Client: The target is a PadR family transcriptional regulator: MGNRTDIWQGTLALMVLKTLATMGPQHGYGIARRIEQTSGDALALNYGTLYPALLKLEQEGAIASEWGLSENNRKAKFYKLTRTGHAQLKREAKEWNQTTAILARFLEGESA

The starting binder is a nanobody, numbered sequentially along its chain: EVQLVESGGGLVQAGGSLRLSCVASGIPLNLLLMAWYRQPPGNERDWVATIILFKTSYADSVKGRFTVSRDNAKNTLYLQMNSLEPEDTATYYCWDWLNDIWGQGTLVTVSS

Folding the sequences together gives this model.
Amino acid sequence: MGNRTDIWQGTLALMVLKTLATMGPQHGYGIARRIEQTSGDALALNYGTLYPALLKLEQEGAIASEWGLSENNRKAKFYKLTRTGHAQLKREAKEWNQTTAILARFLEGESA
Amino acid sequence: EVQLVESGGGLVQAGGSLRLSCVASGIPLNLLLMAWYRQPPGNERDWVATIILFKTSYADSVKGRFTVSRDNAKNTLYLQMNSLEPEDTATYYCWDWLNDIWGQGTLVTVSS
């Protein structure tokens, strides 16, 4: 089965940016786990979709990475939000607020 | 300014029902992730329920009794609380995760 829809990919990227803005530098597993916990475990992240999202964000300069040691003393790639990433988060959160107002009226329906 | 305002709290007898409202102003009610938390007197703030996109999730202690919903035309998130118990006594808060906004809270007191 191919890639997720563009909406899903954009939503995942936004959640990654917000998560890093909140918790600071973190490895991929930690990012995924924090997103799952924040959702009340309503989401279960697929690593196959998370790592491409991290790669794309890094290629865009929104996050940067470096190797470090995890709590288990294993090498892990740690990601942090860059200045570009902070700006992207603010812009995309604003756009999301506007888009969700439109979609919510359409998707959730209005009372008759 | 941008804010969330909870209302609908009050005194209710055990077994009763209340509907809490969380009205967003200055921004649209967020579709990405909204949550309800509660803080019992003298205790820490506990997670109650989350609504994310098309999914809802509930703490075990409230499953089957509480329901989150939204009315986008009124820019309002609801928490319907049924079969209330004295241990549900708390100040209830709504949270917009993406924008990092908390409401001021509304007190619910459940008497035996």

Consultant: Every structure and effect on binding described here is computed, not measured.

Client: Does the binder variant with P28S, F54K and W97Y bind more tightly than the starting design?

Consultant: No, predicted binding is far weaker. Originally, P28 in CDR1 rests on target A101, F54 in CDR2 on target L107, and W97 in CDR3 against target M15, K18 and T38. The variant has no reliable pose. A charge beside leucine or a smaller ring at 97 could spoil the packing, but the three effects cannot be separated.

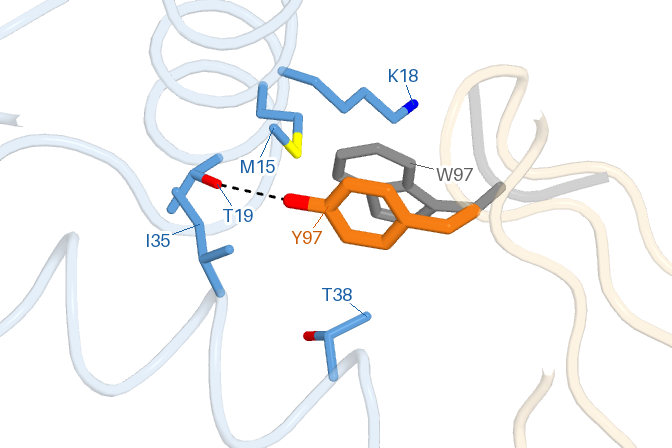
W97Y near target M15, K18 and T38, with the old side chain gray, the new one orange and target residues blue. In every panel, a dashed line is a polar contact in that particular model; only those that persist from model to model count as bonds in the text.

Client: Do L29R, F54V and D100P undermine what the incumbent, our best design so far, does well?

Consultant: Yes, severely, in the prediction. Binder L29 and D100 only graze target T100 and K18, respectively, while F54 lies against target L107. The new contacts are uncertain. Valine may fall short of that leucine, or arginine and proline may disturb their loops.

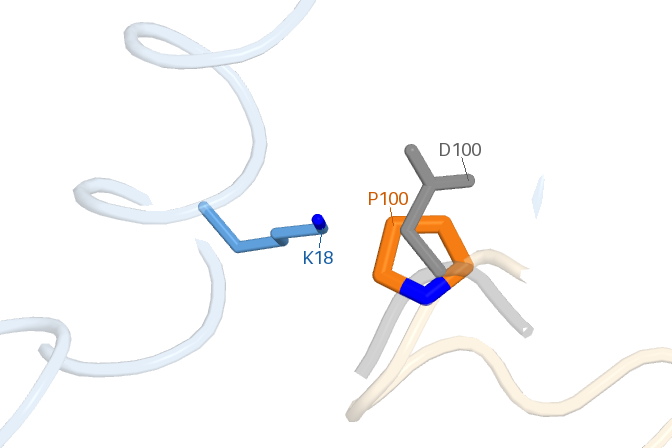
D100P, overlaid on the earlier pose, beside target K18.

Client: Tell me whether binding rises after L32T alone.

Consultant: No, it is predicted to fall sharply. Binder L32 in CDR1 leans on target W96, and with threonine no convincing complex emerges. A shorter, more polar side chain probably covers that indole ring poorly.

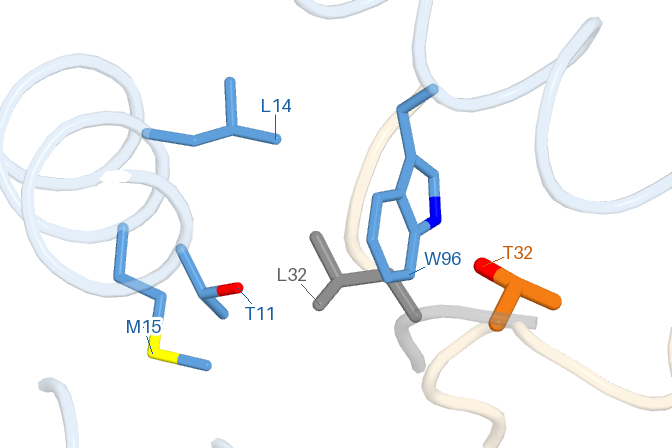
L32T among target T11, L14, M15 and W96.

Client: Would you expect K55V to loosen the binder's hold?

Consultant: Yes, the modelled hold loosens, though less drastically. K55 in CDR2 touches target A42 and hydrogen-bonds to its backbone. Valine's side chain cannot donate that bond, which may explain the loss, although the variant's placement is uncertain.

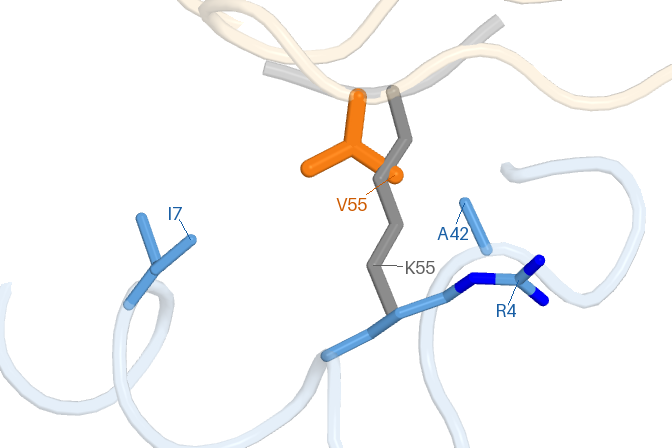
K55V with target R4, I7 and A42.

Client: What consequence do L32I and W97R have for binding?

Consultant: Predicted binding becomes much weaker, with no dependable pose. Isoleucine branches closer to the backbone than binder L32 and may fit target W96 less well. Arginine replaces the broad ring lying on target M15, K18 and T38, and could repel that lysine. Either substitution might be responsible.

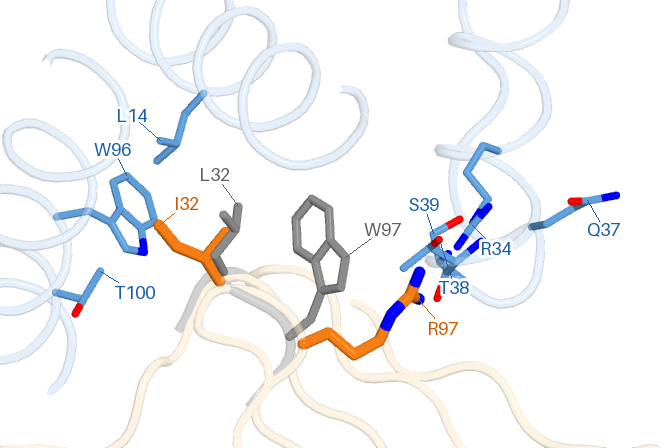
W97R and L32I, overlaid on the earlier pose, with target L14, R34, T38 and W96.

Client: Does the I52N variant bind more tightly than the incumbent?

Consultant: No, it is expected to bind far more weakly. I52 in CDR2 nestles against target S39 and L43, where a helix gives way to a loop. The new arrangement is unresolved, but burying a polar amide against leucine is probably costly.

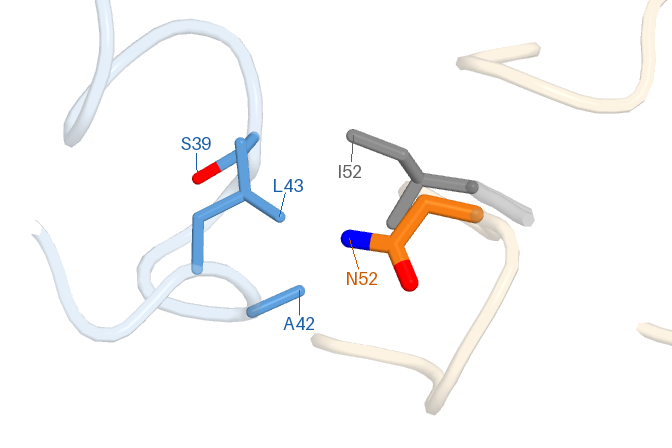
I52N beside target S39, A42 and L43.

Client: Does I52V undermine the incumbent's binding?

Consultant: No, it improves predicted binding, and this variant becomes the incumbent. Valine keeps the contacts with target S39 and L43, while binder framework residue N72 gains a hydrogen bond to target E108. Being one carbon smaller but still hydrophobic may let the binder settle more comfortably.

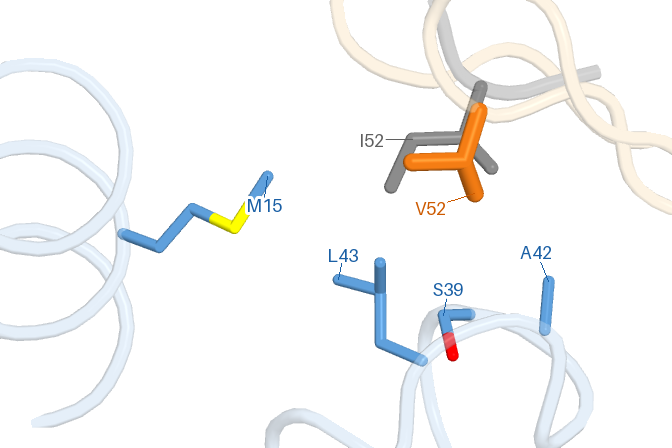
I52V with target M15, S39, A42 and L43.

Client: With V52 in place, does binding rise after T50R and F54L?

Consultant: No, computed binding falls steeply. Binder T50 touches target S39; arginine keeps that contact, reaches target T38 and hydrogen-bonds to its backbone. Binder V52 also picks up target A42. However, leucine at 54 loses target L107 and finds no steady partner, and target G40 loses both its packing with binder W47 and its backbone hydrogen bond with binder S57. These losses appear to outweigh the new bond.

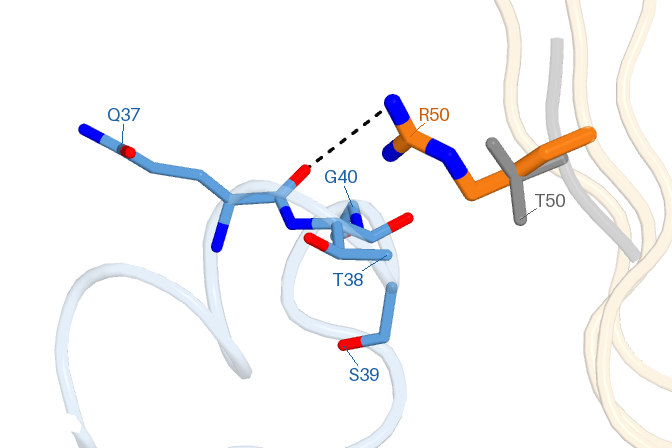
T50R near target Q37, T38, S39 and G40.

Client: Would you expect V52G to loosen the hold?

Consultant: Yes, the predicted hold loosens greatly, and the binder cannot be placed reliably. Glycine removes the side chain that meets target S39 and L43, probably leaving a cavity and a more flexible backbone. Taken with the other substitutions here, this suggests a need for compact hydrophobic bulk.

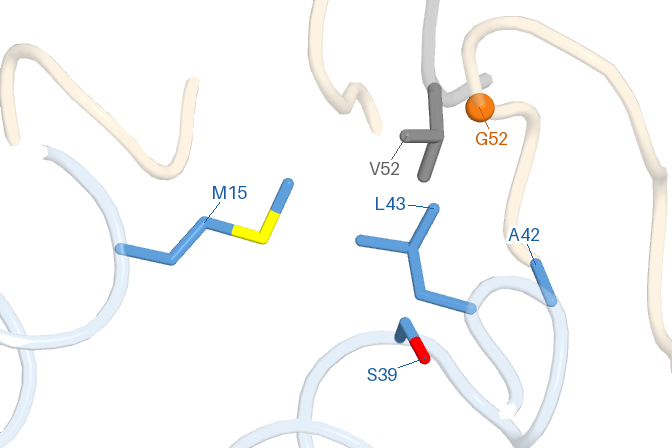
V52G with target M15, S39, A42 and L43.

Client: What do L33A and S57F do to binding?

Consultant: It becomes far weaker in the prediction. In the incumbent, L33 covers target T38 and S39, while S57 touches target G40 and A42 and bonds to the glycine's backbone. With no trustworthy new pose, I can only suggest that alanine leaves a gap, or that phenylalanine crowds the loop while giving up a hydroxyl.

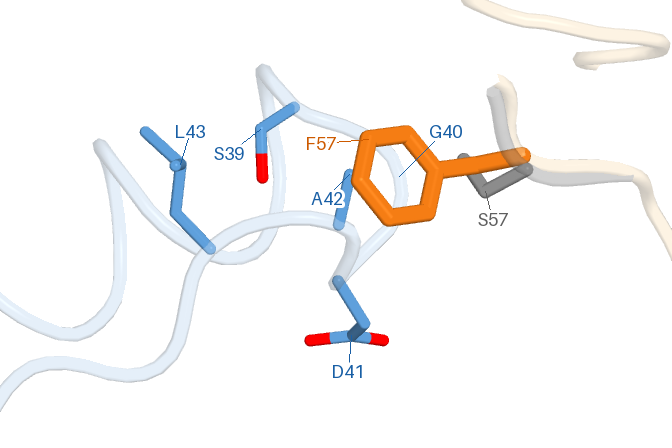
S57F, overlaid on the earlier pose, along target S39 through L43.

Client: Does the variant with N30T, L53M and L98I bind more tightly?

Consultant: No, modelled binding is much weaker. All three original residues meet target W96, N30 through a hydrogen bond and the leucines through packing. Binder L98 also touches target L14, K18 and A93, and its backbone bonds to that lysine. The new contacts are unclear, but these conservative substitutions together may spoil a close fit around the tryptophan.

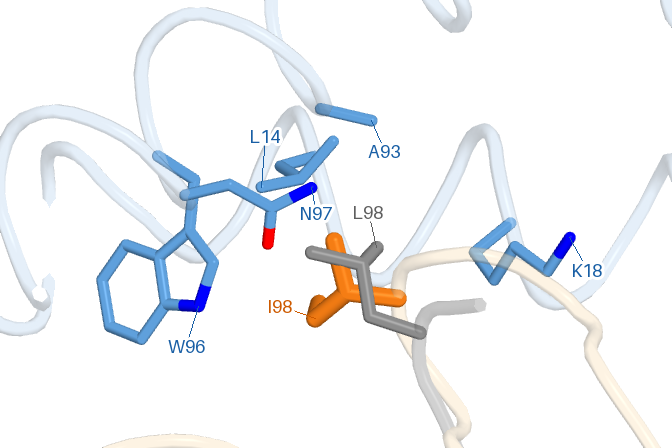
L98I among target L14, K18, A93 and W96.

Client: Do P28T, L31F and D100T undermine what the incumbent does well?

Consultant: No, they are predicted to build on it, and all three carry forward. In the incumbent, L31 touches only target T100; phenylalanine extends along the helix to L103, A104 and L107 as well, a nonpolar patch suited to its ring. Binder position 28 keeps target A101 and trades target N97 for T100. The binder's own new T100 hydrogen-bonds to target K18, which aspartate only brushes.

Elsewhere, binder N72 moves its hydrogen bond from target E108 to the backbone of target L107, and binder I27 loses target N97. Both the ring and the lysine bond plausibly help, but this variant does not separate them.

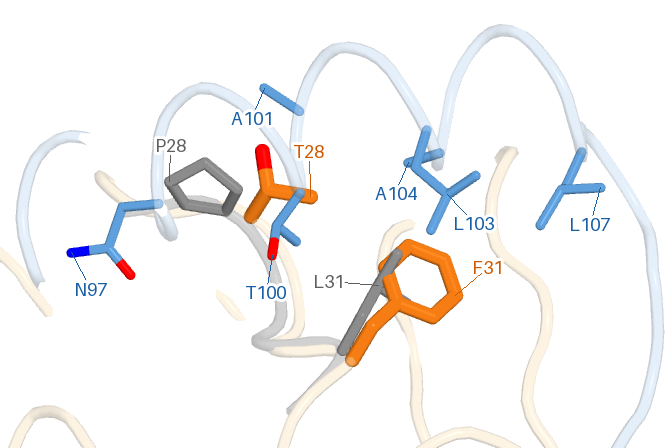
L31F and P28T with target T100, A101, L103, A104 and L107.

Client: Tell me whether binding rises after I51Y and S57T.

Consultant: Yes, computed binding rises, making this the incumbent. Threonine at 57 preserves serine's contacts with target G40 and A42, including the bond to the G40 backbone, and adds one to the backbone of target S39. A short hydroxyl side chain seems well matched to this exposed backbone. Tyrosine at 51 gives up isoleucine's contact with target A112 and has no steady partner, while binder L53 gains target W8. The threonine is the more visible explanation, but tyrosine could contribute indirectly.

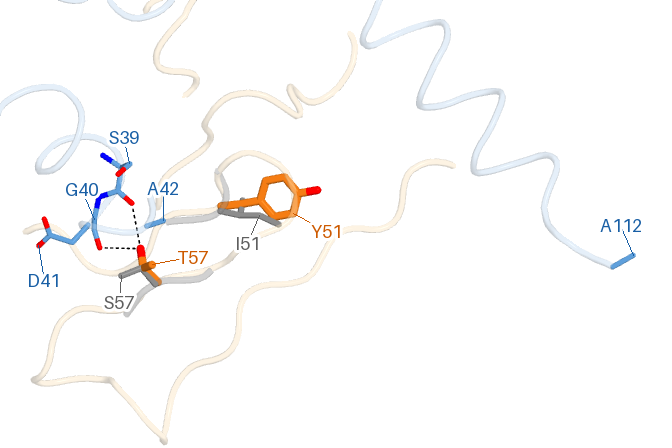
S57T and I51Y with target S39, G40, A42 and A112.

Client: Would you expect T50N to loosen the hold?

Consultant: Yes, the expected hold is far looser. Binder T50 sits against target S39, and asparagine yields no credible pose. Its amide may fit worse than threonine's compact branch, though that contact alone hardly explains so large a loss.

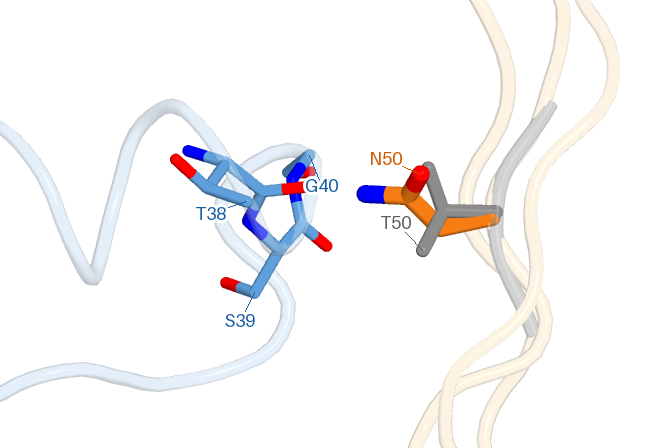
T50N, overlaid on the earlier pose, beside target T38, S39 and G40.

Client: What consequence do the binder substitutions W97F and T100D have?

Consultant: Predicted binding becomes weaker. Phenylalanine still covers target M15, K18 and T38, but that lysine loses its hydrogen bonds to the binder's backbone at 97 and to position 100. Despite its opposite charge, aspartate scarcely reaches it. An aromatic ring apparently can preserve the packing, and the missing bonds may account for the decline.

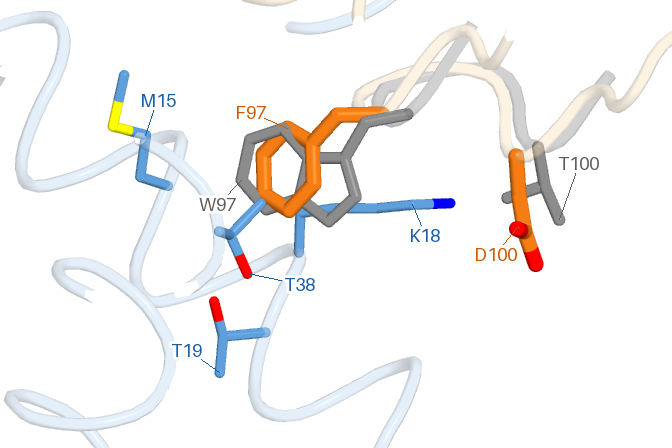
W97F and T100D near target M15, K18, T19 and T38.

Client: Does W97T alone give tighter binding than the incumbent?

Consultant: No, modelled binding is far weaker, with no clear docking arrangement. Threonine is probably too small to span target M15, K18 and T38 as tryptophan does. This single substitution shows that binder W97 matters to the prediction in its own right.

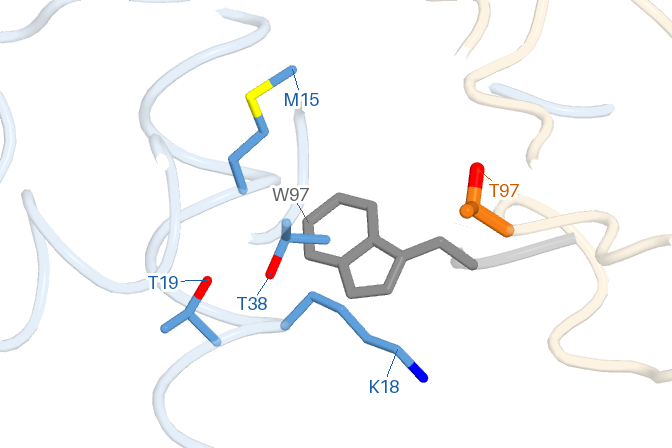
W97T, overlaid on the earlier pose, near target M15, K18, T19 and T38.

Client: Do F31I and L32A undermine the incumbent's strengths?

Consultant: Yes, the predicted damage is large. Binder F31 covers target T100, L103, A104 and L107, and binder L32 now meets target T11, M15 and W96. The variant's contacts are uncertain, but shrinking both neighbors probably strips hydrophobic cover from two patches at once.

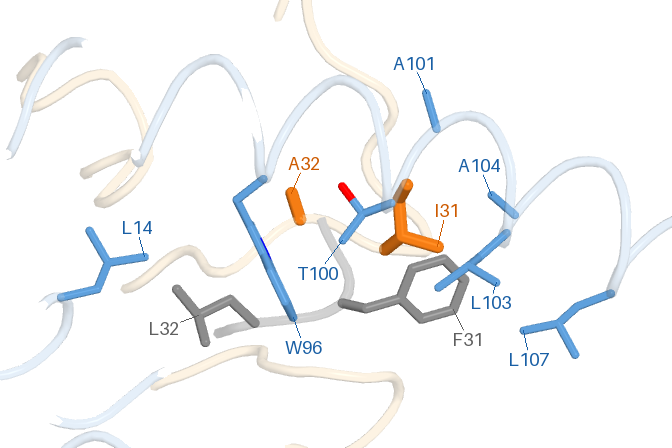
F31I and L32A with target W96, T100, L103, A104 and L107.

Client: Does binding rise after N30H, F31R and L98Y?

Consultant: No, it is predicted to drop heavily, leaving no reliable pose. Histidine may not reproduce binder N30's hydrogen bonds to target W96 and N97. Arginine brings charge to the nonpolar patch under binder F31, and tyrosine may overfill binder L98's place among target L14, A93 and W96. Any of these could contribute.

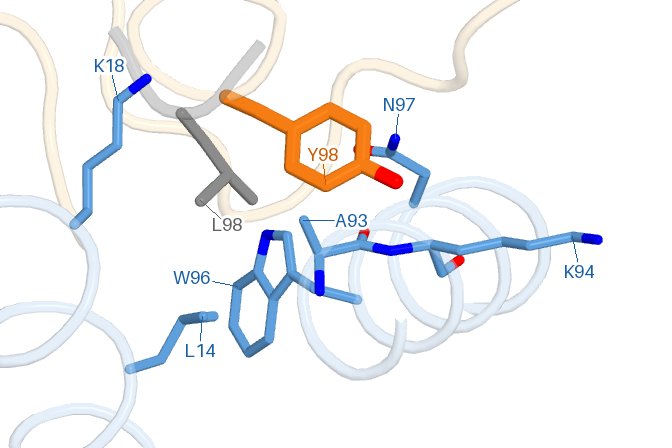
L98Y, overlaid on the earlier pose, among target L14, K18, A93 and W96.

Client: Which design is best overall?

Consultant: The one carrying P28T, L31F, I51Y, I52V, S57T and D100T. It is predicted to bind far better than the start, with a confidently modelled interface: EVQLVESGGGLVQAGGSLRLSCVASGITLNFLLMAWYRQPPGNERDWVATYVLFKTTYADSVKGRFTVSRDNAKNTLYLQMNSLEPEDTATYYCWDWLNTIWGQGTLVTVSS

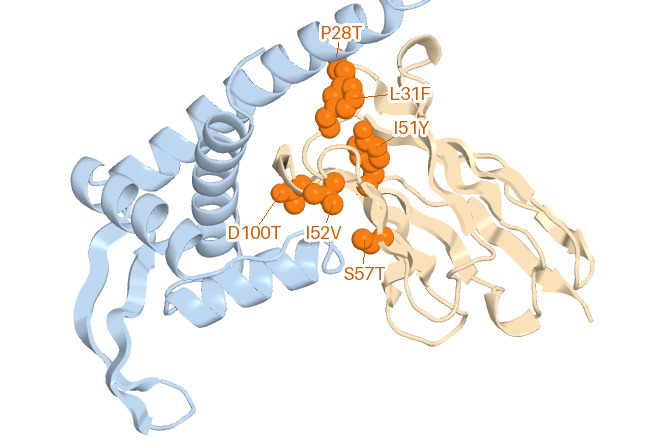
The final complex, with the target pale blue, the binder pale orange and side chains that differ from the start as orange spheres.

Client: So what does this target want from a binder?

Consultant: The predictions favor closely fitted hydrophobic side chains on its helices. That means binder F31 and F54 around target L107, binder leucines 32, 53 and 98 around target W96, and binder W97 across target M15, K18 and T38. Along target T38 to L43, they favor leucine at binder position 33 and compact residues in CDR2: threonine at 50, valine at 52, and threonine at 57 to bond with the backbone. Lysine is preferred to valine at 55, although it makes no steady contact in the final model. Hydrogen bonds complete the interface, from binder N30 to target W96 and N97, from binder N99 to target N97, and from binder T100 and the CDR3 backbone to target K18.

Single substitutions argue against threonine at binder positions 32 or 97, asparagine at 50 or 52, and glycine at 52. More tentatively, since the evidence comes from combinations, the predictions disfavor positive charge at 31, 54 or 97, smaller side chains at 31, 33 or 54, and extra bulk at 50, 57 or 98.